Researcher: The target is the LacI family transcriptional regulator-like protein from Kuravirus, possibly one domain of it. The binder is a nanobody, and each chain is numbered sequentially from its first residue.

Target sequence: MLRKRLGEDNISMKYYLIEYKSRFWTDAYNVVASCKKEVVDGENPIEATQKLEQSCKDAGCSYELIDIKEVS

Starting nanobody: QVQLVESGGRLVQTGGSLRLSCAASGDTFSIRIMGWFRQAPGKEREFVAAISTITDTPYYADSVAGRFTISRDNAKNTVALQMNSLKPEDTAIYYCAAFTSSEDRDSETYWGQGTQVTVSS

The two are predicted to dock like this:
């Protein structure tokens, strides 16, 4: 059995509630914007926000951090 | 676009105290988090403490909680790390870090050059 249980290697991980703004340009002159909140795990707040930004980039959206709180 | 300058690292005795400072310059109003990481010889860089520039909420690694205090002077774009009850295992190069975020640019993490803290027995 080679699979590890979820979370066993994450003893030092924390959870962060991140409020952020995300934008998607539909063309050179038009943008759709939304404000969102998401819980993201990380070893520290910078890592957590970097992970969320990467997810936004992967979805073709911008990322602007508005607020971050540790929730665990 | 952001420059970070650390100061305050030096040799101290076990049980002593030390205050580090980091001044940010350049495009500072895009900075959303400032903080400290450290790297001891032969170890990976590890998180020490951070503070939100928006809410002034501090965050600490478990290994320093209760001994270290992070604080910020928004008017000067300066973050400080008060280190009390220092132990030999706190010996490391301490790096200031700043995470920027804005509408029209990708987020970025900036690093200072580091300041050496040595805690002797």
């Amino acid at each position: 059995m080679l699979r590890k249980r979820l979370g066993e290697d994450n003893i030092s991980m924390k959870y962060y509630l991140i409020e952020y703004k995300s934008r998607f340009w539909t063309d050179a002159y038009n943008v759709v914007a939304s404000c969102k909140k998401e819980v993201v795990d990380g070893e520290n707040p910078i890592e957590a926000t970097q992970k969320l930004e990467q997810s936004c980039k992967d979805a073709g959206c911008s990322y602007e951090l508005i607020d971050i709180k540790e929730v665990s | 676009q952001v420059q970070l300058v650390e100061s305050g690292g030096r040799l101290v005795q076990t049980g002593g105290s030390l205050r580090l400072s980091c001044a940010a310059s350049g495009d500072t109003f895009s900075i959303r988090i400032m903080g400290w990481f450290r790297q001891a010889p032969g170890k990976e860089r590890e998180f020490v403490a951070a503070i939100s520039t928006i809410t002034d909420t501090p965050y600490y690694a478990d290994s320093v909680a209760g001994r270290f205090t992070i604080s910020r002077d928004n008017a000067k774009n300066t973050v400080a790390l008060q280190m009390n009850s220092l132990k030999p295992e706190d010996t490391a190069i301490y790096y200031c870090a700043a995470f920027t975020s804005s509408e029209d640019r990708d987020s970025e993490t900036y690093w200072g050059q580091g300041t050496q803290v040595t805690v002797s027995s």

Modeller: Every structure and every binding effect discussed here is computed; none has been measured.

Researcher: The first design carries two substitutions in CDR2, Ile54→Arg and Thr57→Asn. What do the old residues do?

Modeller: Ile54 only grazes the target's Ile66 and Asp67, and Thr57 has no lasting contact. The calculation gives the pair a large predicted gain, so this design becomes the incumbent. Arg54 now packs against Ile66 and Asp67, while Asn57 lightly touches Asp67, Ile68 and Lys69. Nearby, the binder's Ser52 and Thr55 gain hydrogen bonds to Asp67. A positive arginine probably suits the negative Asp67, but the two substitutions arrive together and their shares can't be separated.

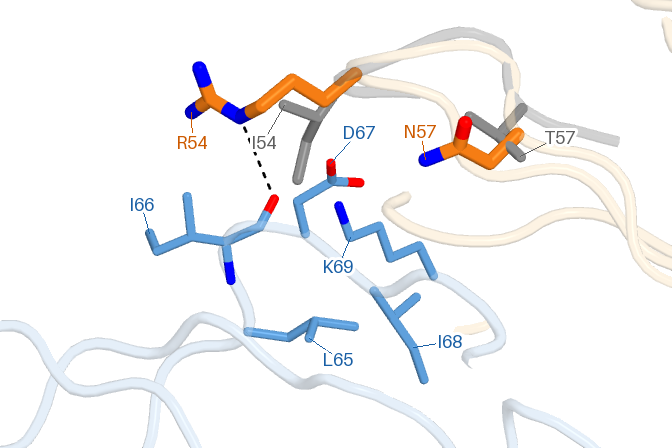
Binder substitutions Ile54→Arg and Thr57→Asn, with the old side chains in gray, the new ones in orange and the target's Leu65, Ile66, Asp67, Ile68 and Lys69 in blue. Each close-up shows one of several predicted models, with close polar atoms joined by dashes; the description keeps to bonds found in a majority of the models.

Researcher: Next is Ser101→Asp in CDR3. Ser101 packs against the target's Leu65 and hydrogen-bonds to its backbone. Does an acid work there?

Modeller: It is strongly disfavored by the calculation, and the incumbent stays. The model doesn't settle on a trustworthy placement, so there are no new contacts to read. One inference is that the larger, charged side chain fits poorly where a small serine sits against Leu65.

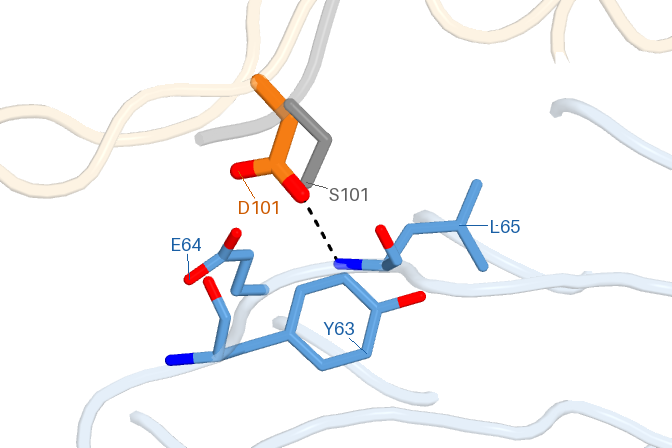
Binder substitution Ser101→Asp beside the target's Tyr63, Glu64 and Leu65.

Researcher: Consider Ser107→Glu, also in CDR3. Ser107 holds the target's Glu53 twice, with a hydrogen bond from its backbone and another from its side chain.

Modeller: A large predicted loss follows, and the incumbent is kept. Again the predicted complex is too uncertain to describe contacts. Glutamate is bulkier than serine and would bring a second negative charge towards Glu53; either could plausibly hurt.

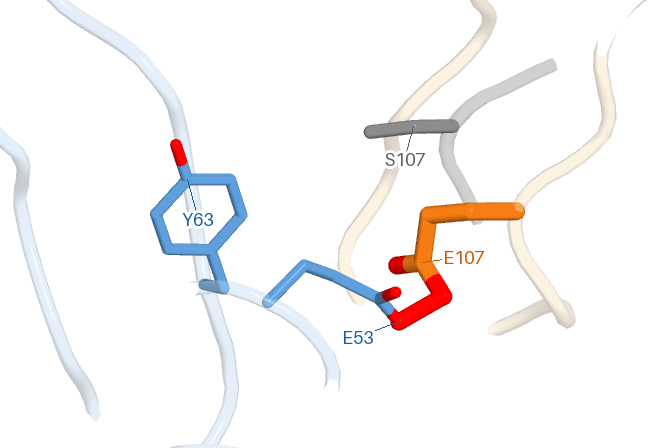
Binder substitution Ser107→Glu, shown with the target's Glu53 and Tyr63.

Researcher: Now two CDR3 substitutions together: Phe99→Ile and Glu103→Leu. What is at stake?

Modeller: Phe99 packs against the target's Ile46, Thr49, Gln50 and Leu65. Glu103 forms a salt bridge with Arg23, but also sits near Glu64, a like charge. The double substitution is predicted to bind far worse than the incumbent, which remains in place. No reliable pose emerges, and the pair alone can't show which substitution is responsible.

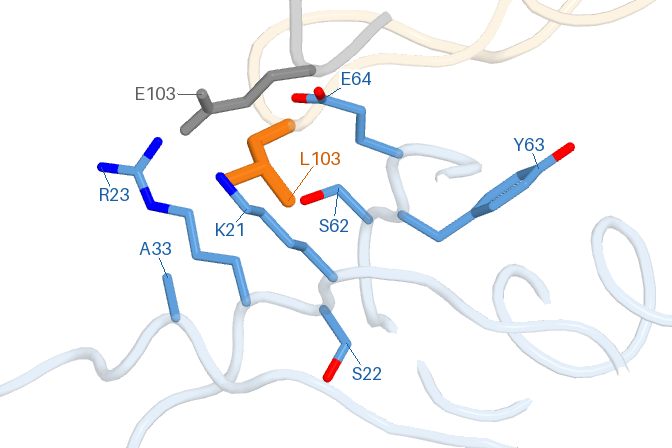
Binder substitution Glu103→Leu from the paired design, near the target's Lys21, Ser22, Arg23, Ala33, Ser62, Tyr63 and Glu64.

Researcher: Another pair: Tyr59→Asn in CDR2 with Phe99→Gly in CDR3. Phe99 has the contacts just described. And Tyr59?

Modeller: Tyr59 lies across the target's Tyr16, Pro45, Ile68, Lys69 and Glu70, and hydrogen-bonds to the backbone of Ile68. The pair brings a predicted loss, so the incumbent holds. Asn59 keeps only Pro45 as a packing partner, though it hydrogen-bonds to the backbones of Ile68 and Glu70. Gly99 has no stable contact, and the binder's Ile33 loses Ile68. Less packing surface probably matters, but the loss can't be assigned to either position.

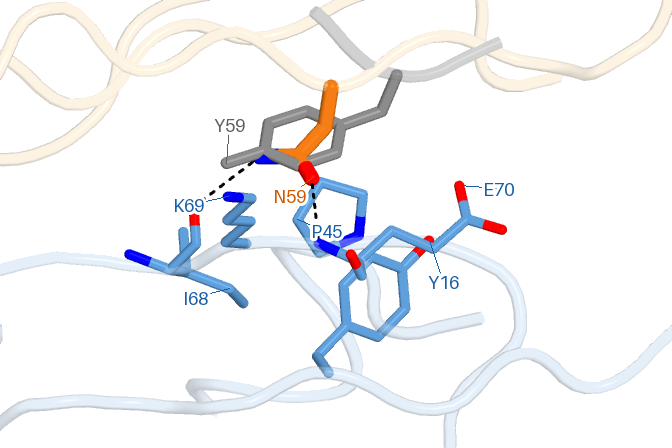
Binder substitution Tyr59→Asn, with the target's Tyr16, Pro45, Ile68, Lys69 and Glu70.

Researcher: What about Tyr59→Val combined with Ser107→His? That changes the broad tyrosine contact and the serine bonded to Glu53.

Modeller: This design is disfavored by the calculation too, and isn't carried forward. Val59 reaches only Tyr16 and Glu70. His107 looks busier than serine: it keeps hydrogen bonds to Glu53, packs against Glu53 and Tyr63, and bonds to the backbone of Tyr63. Valine's smaller surface may cost something at position 59, but the contacts don't settle how the two substitutions share the loss.

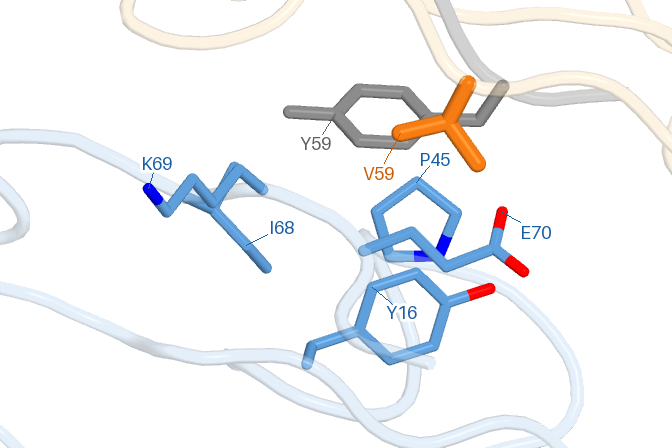
Binder substitution Tyr59→Val against the target's Tyr16, Pro45, Ile68, Lys69 and Glu70.

Researcher: Take Asp106→Gly in CDR3. Asp106 has mixed surroundings: a salt bridge with the target's Lys57, and the like charge of Glu53 close by.

Modeller: The prediction is a loss, and the incumbent stands. Gly106 makes only slight contact with Glu53, while the binder's Glu103 now packs against Glu64. Glycine has no charge to pair with Lys57, so losing that salt bridge probably outweighs any relief from moving a negative charge away from Glu53.

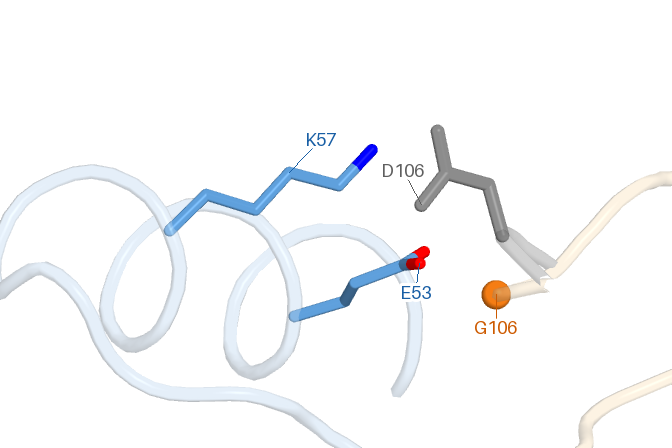
Binder substitution Asp106→Gly near the target's Glu53 and Lys57.

Researcher: Suppose Asp106→Gly is joined by Phe99→Ile. That touches both the Lys57 salt bridge and the aromatic packing on Ile46, Thr49, Gln50 and Leu65.

Modeller: The calculation disfavors this combination by a wide margin, leaving the incumbent unchanged. It yields no dependable arrangement of the two chains. Losing charge pairing and aromatic surface together is a reasonable suspicion, though no contacts are available to confirm it.

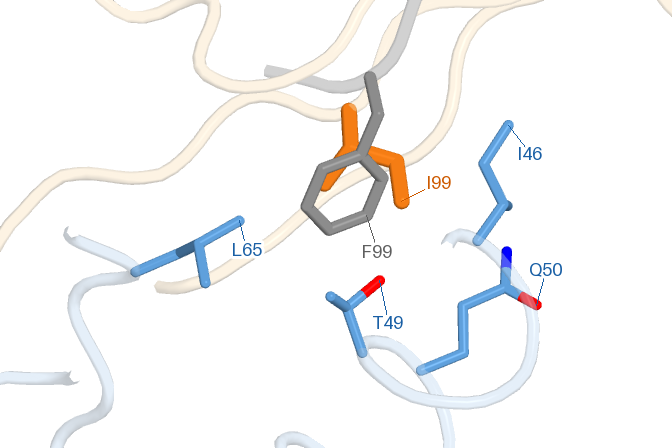
Binder substitution Phe99→Ile from the paired design, with the target's Ile46, Thr49, Gln50 and Leu65.

Researcher: Back to Ser101, which packs on the target's Leu65 and bonds to its backbone. This time it is Ser101→Arg, a positive charge instead of a negative one.

Modeller: There is a large predicted loss here as well, and the incumbent remains. The binding arrangement is again unreliable. Since both charges fare badly at this position, the sign of the charge is unlikely to be the whole story; the size of the side chain is a simpler inference.

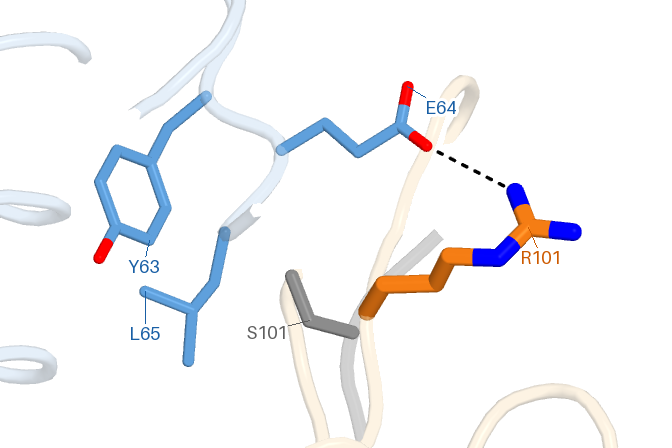
Binder substitution Ser101→Arg, drawn with the target's Tyr63, Glu64 and Leu65.

Researcher: In CDR1, consider Ile33→Tyr. Ile33 packs among the target's Pro45, Ile46, Leu65 and Ile68.

Modeller: Tyrosine is heavily disfavored by the calculation, so isoleucine stays in the incumbent. The model offers no pose firm enough to list contacts. Tyrosine is larger and carries a polar hydroxyl, which may suit this greasy cluster less well.

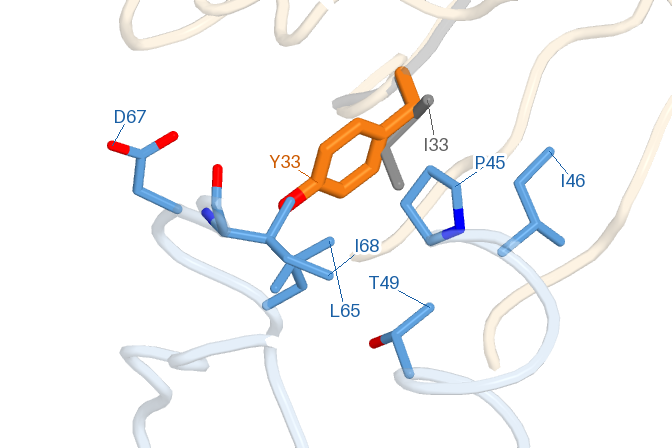
Binder substitution Ile33→Tyr laid onto the earlier design's pose, with the target's Pro45, Ile46, Thr49, Leu65, Asp67 and Ile68.

Researcher: And its neighbour, Arg32→Lys? Arg32 forms a salt bridge with the target's Glu64, packs on Leu65 and hydrogen-bonds to Leu65's backbone.

Modeller: The predicted effect is essentially nil, and the incumbent keeps its arginine. Lys32 reproduces all three interactions. Both side chains are long and positively charged, which likely explains why the exchange is neutral.

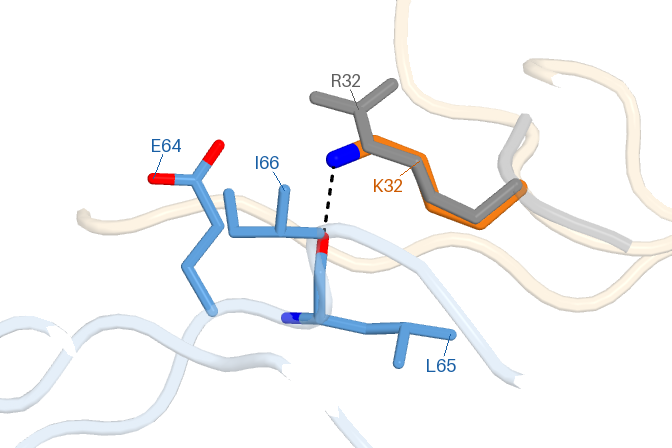
Binder substitution Arg32→Lys beside the target's Glu64, Leu65 and Ile66.

Researcher: Ser107 sits at the target's Glu53, so Ser107→Lys would place a positive charge near a negative one. Does that pay off?

Modeller: No: a large predicted loss, with the incumbent retained. The pose is too uncertain to say whether Lys107 ever meets Glu53. Opposite charge evidently isn't enough in the model. Lysine and glutamate are both much larger than serine, so limited room is a plausible common cause.

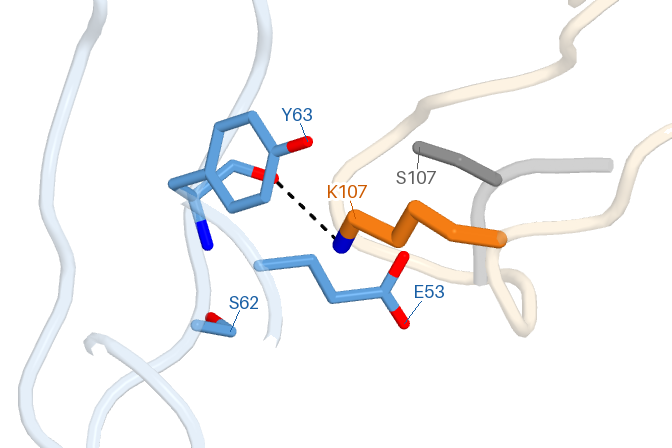
Binder substitution Ser107→Lys, with the target's Glu53, Ser62 and Tyr63.

Researcher: In CDR2 there is Thr55→Ile. Thr55 both packs on the target's Asp67 and hydrogen-bonds to it.

Modeller: The calculation predicts a loss, and threonine stays. Ile55 still packs on Asp67 but can't hydrogen-bond through its side chain, and the binder's Ser52 loses its own bond to Asp67. A purely greasy side chain is probably a poor match for an acid.

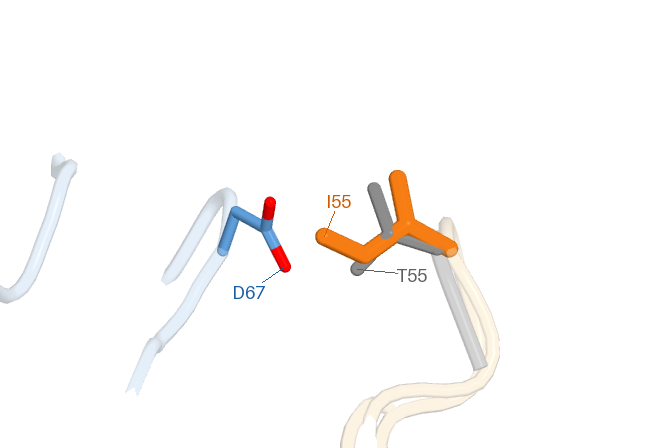
Binder substitution Thr55→Ile at the target's Asp67.

Researcher: Then Thr55→Ser, which keeps a hydroxyl but is smaller?

Modeller: This one is favored by the calculation, a predicted gain that makes it the new incumbent. Ser55 keeps the hydrogen bond to Asp67 but not the packing, and the binder's Arg54 no longer packs on Ile66. Retaining the hydroxyl fits the chemistry, yet the contacts don't explain why serine surpasses threonine.

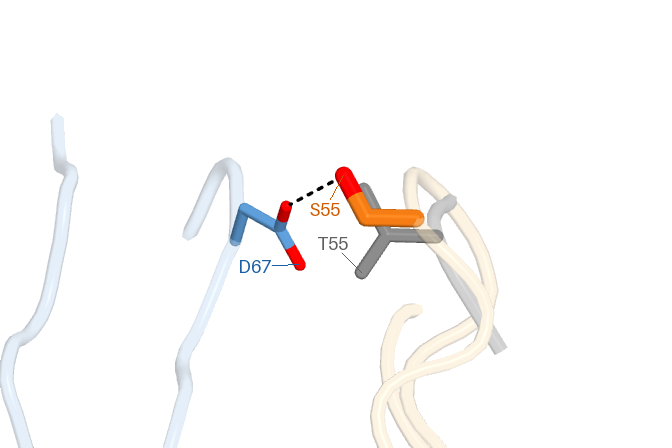
Binder substitution Thr55→Ser at the target's Asp67.

Researcher: Phe99→Ile can now be judged by itself, against the incumbent with Ser55. The phenylalanine still covers the target's Ile46, Thr49, Gln50 and Leu65.

Modeller: Alone, it brings a predicted loss, and the incumbent keeps Phe99. Ile99 holds on to Ile46 only, and the binder's Ile33 loses its packing on Pro45 and Ile46. The smaller, non-aromatic side chain probably covers too little of this surface.

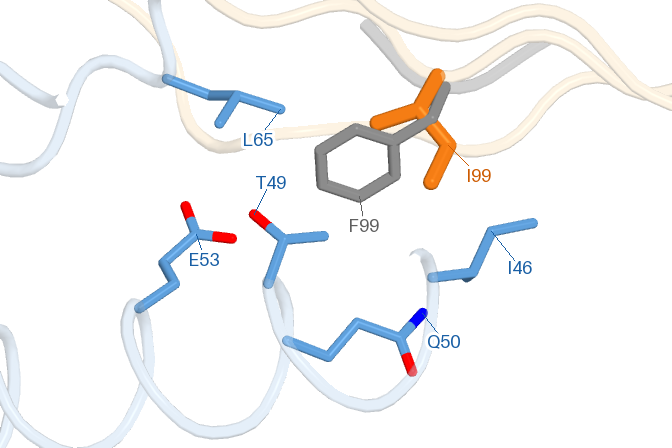
Binder substitution Phe99→Ile, with the target's Ile46, Thr49, Gln50, Glu53 and Leu65.

Researcher: Ser101→Phe tests an uncharged but bulky residue in place of the serine on Leu65.

Modeller: The predicted loss is large, and the incumbent survives. Phe101 does find partners, packing on Thr49, Glu53, Tyr63 and Leu65, and the backbone of the binder's Tyr60 bonds to Lys14. But the side-chain bond to Leu65's backbone is gone, Ile33 loses Pro45, and Phe99 loses Thr49 and Leu65. The bulk seems to displace better-placed neighbours.

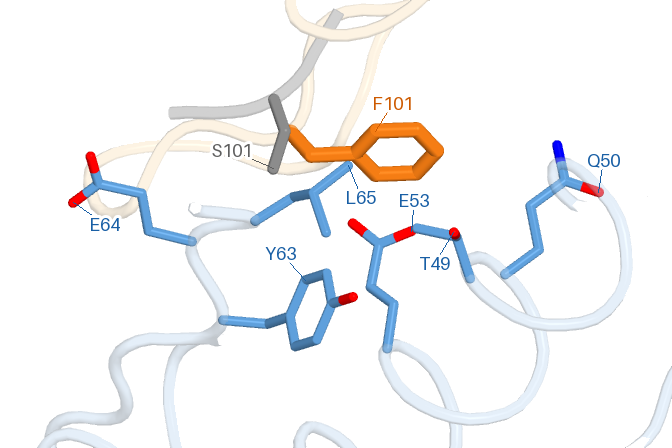
Binder substitution Ser101→Phe among the target's Thr49, Gln50, Glu53, Tyr63, Glu64 and Leu65.

Researcher: Glu103→Leu also returns alone. The glutamate has its salt bridge with the target's Arg23 and its like-charged neighbour Glu64.

Modeller: By itself it is favored, and this predicted gain sets a new incumbent. Leu103 packs across Lys21, Ser22, Arg23, Ser62, Tyr63 and Glu64, and its backbone hydrogen-bonds to Arg23. The binder's Asp104 takes up a salt bridge with Arg23. Broader packing without a negative charge beside Glu64 is the likely benefit.

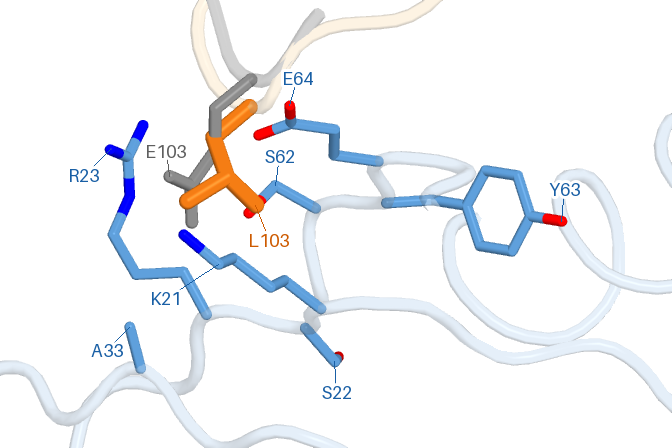
Binder substitution Glu103→Leu, with the target's Lys21, Ser22, Arg23, Ala33, Ser62, Tyr63 and Glu64.

Researcher: Position 59 again, now Tyr59→Glu alone. The tyrosine packs on the target's Tyr16, Pro45, Ile68, Lys69 and Glu70, and bonds to the backbones of Ile68 and Lys69.

Modeller: A predicted gain, so the glutamate joins the incumbent. Glu59 forms a salt bridge with Lys14 and still packs on Tyr16, Pro45 and Glu70, although Glu70 is a like charge. The new charge pairing probably compensates for the lost contacts, something neither asparagine nor valine could offer.

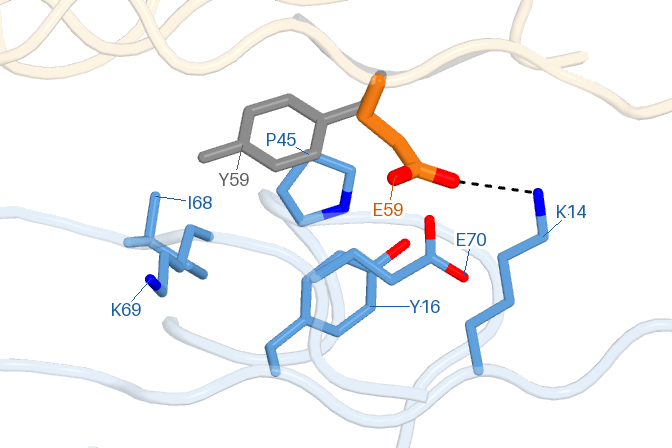
Binder substitution Tyr59→Glu near the target's Lys14, Tyr16, Pro45, Ile68, Lys69 and Glu70.

Researcher: And Ser107→Tyr, where the serine bonds to Glu53 through both backbone and side chain?

Modeller: It is strongly disfavored, and the incumbent is unchanged. Tyr107 packs on Gln50 and Glu53 and keeps the backbone hydrogen bond to Glu53, but loses the side-chain one. Its size is again the likeliest problem, though the listed contacts alone don't account for so large a loss.

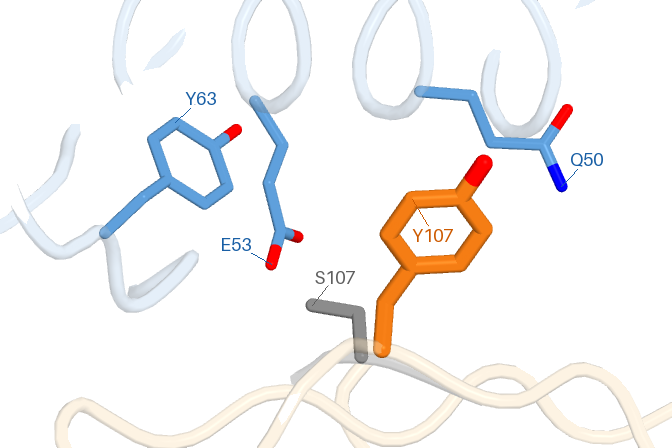
Binder substitution Ser107→Tyr, with the target's Gln50, Glu53 and Tyr63.

Researcher: Which design stands at the end?

Modeller: The one carrying Arg54, Ser55, Asn57, Glu59 and Leu103. It is predicted to bind far better than the starting nanobody, with a confident modelled interface.

Best design: QVQLVESGGRLVQTGGSLRLSCAASGDTFSIRIMGWFRQAPGKEREFVAAISTRSDNPEYADSVAGRFTISRDNAKNTVALQMNSLKPEDTAIYYCAAFTSSLDRDSETYWGQGTQVTVSS

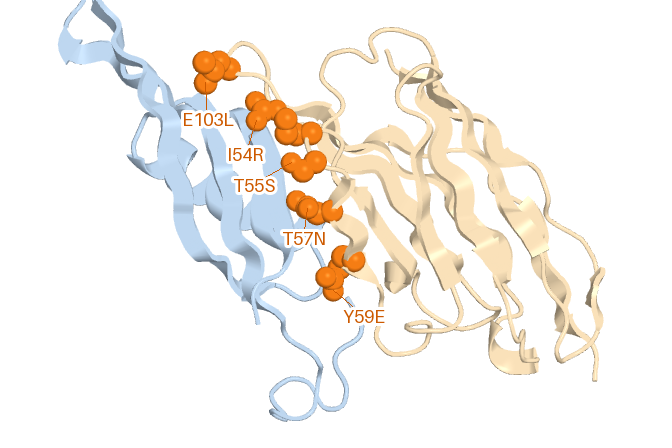
The whole final complex, with the target in pale blue, the binder in pale orange and the side chains that differ from the start as orange spheres.

Researcher: What does this target want from a binder?

Modeller: The predictions favor a greasy centre ringed by matched polar and charged contacts. At the centre, Ile33 and Phe99 cover the target's Pro45, Ile46 and Leu65. Position 99 favors a large aromatic: isoleucine loses even alone. At 33, isoleucine is preferred over tyrosine, the only alternative tried.

Around the target's Asp67, CDR2 does best with small hydroxyl-bearing residues at 52 and 55. Arg54 and Asn57 help as a pair, with individual credit unresolved. Position 59 favors glutamate, which can reach Lys14; asparagine and valine appear only in losing pairs, so their own effects remain uncertain.

At 32, a long positive side chain serves Glu64, whether arginine or lysine. At 103, leucine is favored over glutamate when tested alone, while Asp104 pairs with Arg23. Asp106 is worth keeping for Lys57.

Researcher: And what should be avoided?

Modeller: Bulk at 101 and 107. Every larger residue tried at 101 is strongly disfavored, whether acidic, basic or aromatic. At 107, glutamate, lysine and tyrosine all fail badly, and histidine appears only in a losing pair. Both positions favor serine. The wider caution is that extra contacts don't guarantee a predicted gain: Phe101 makes several and still loses heavily.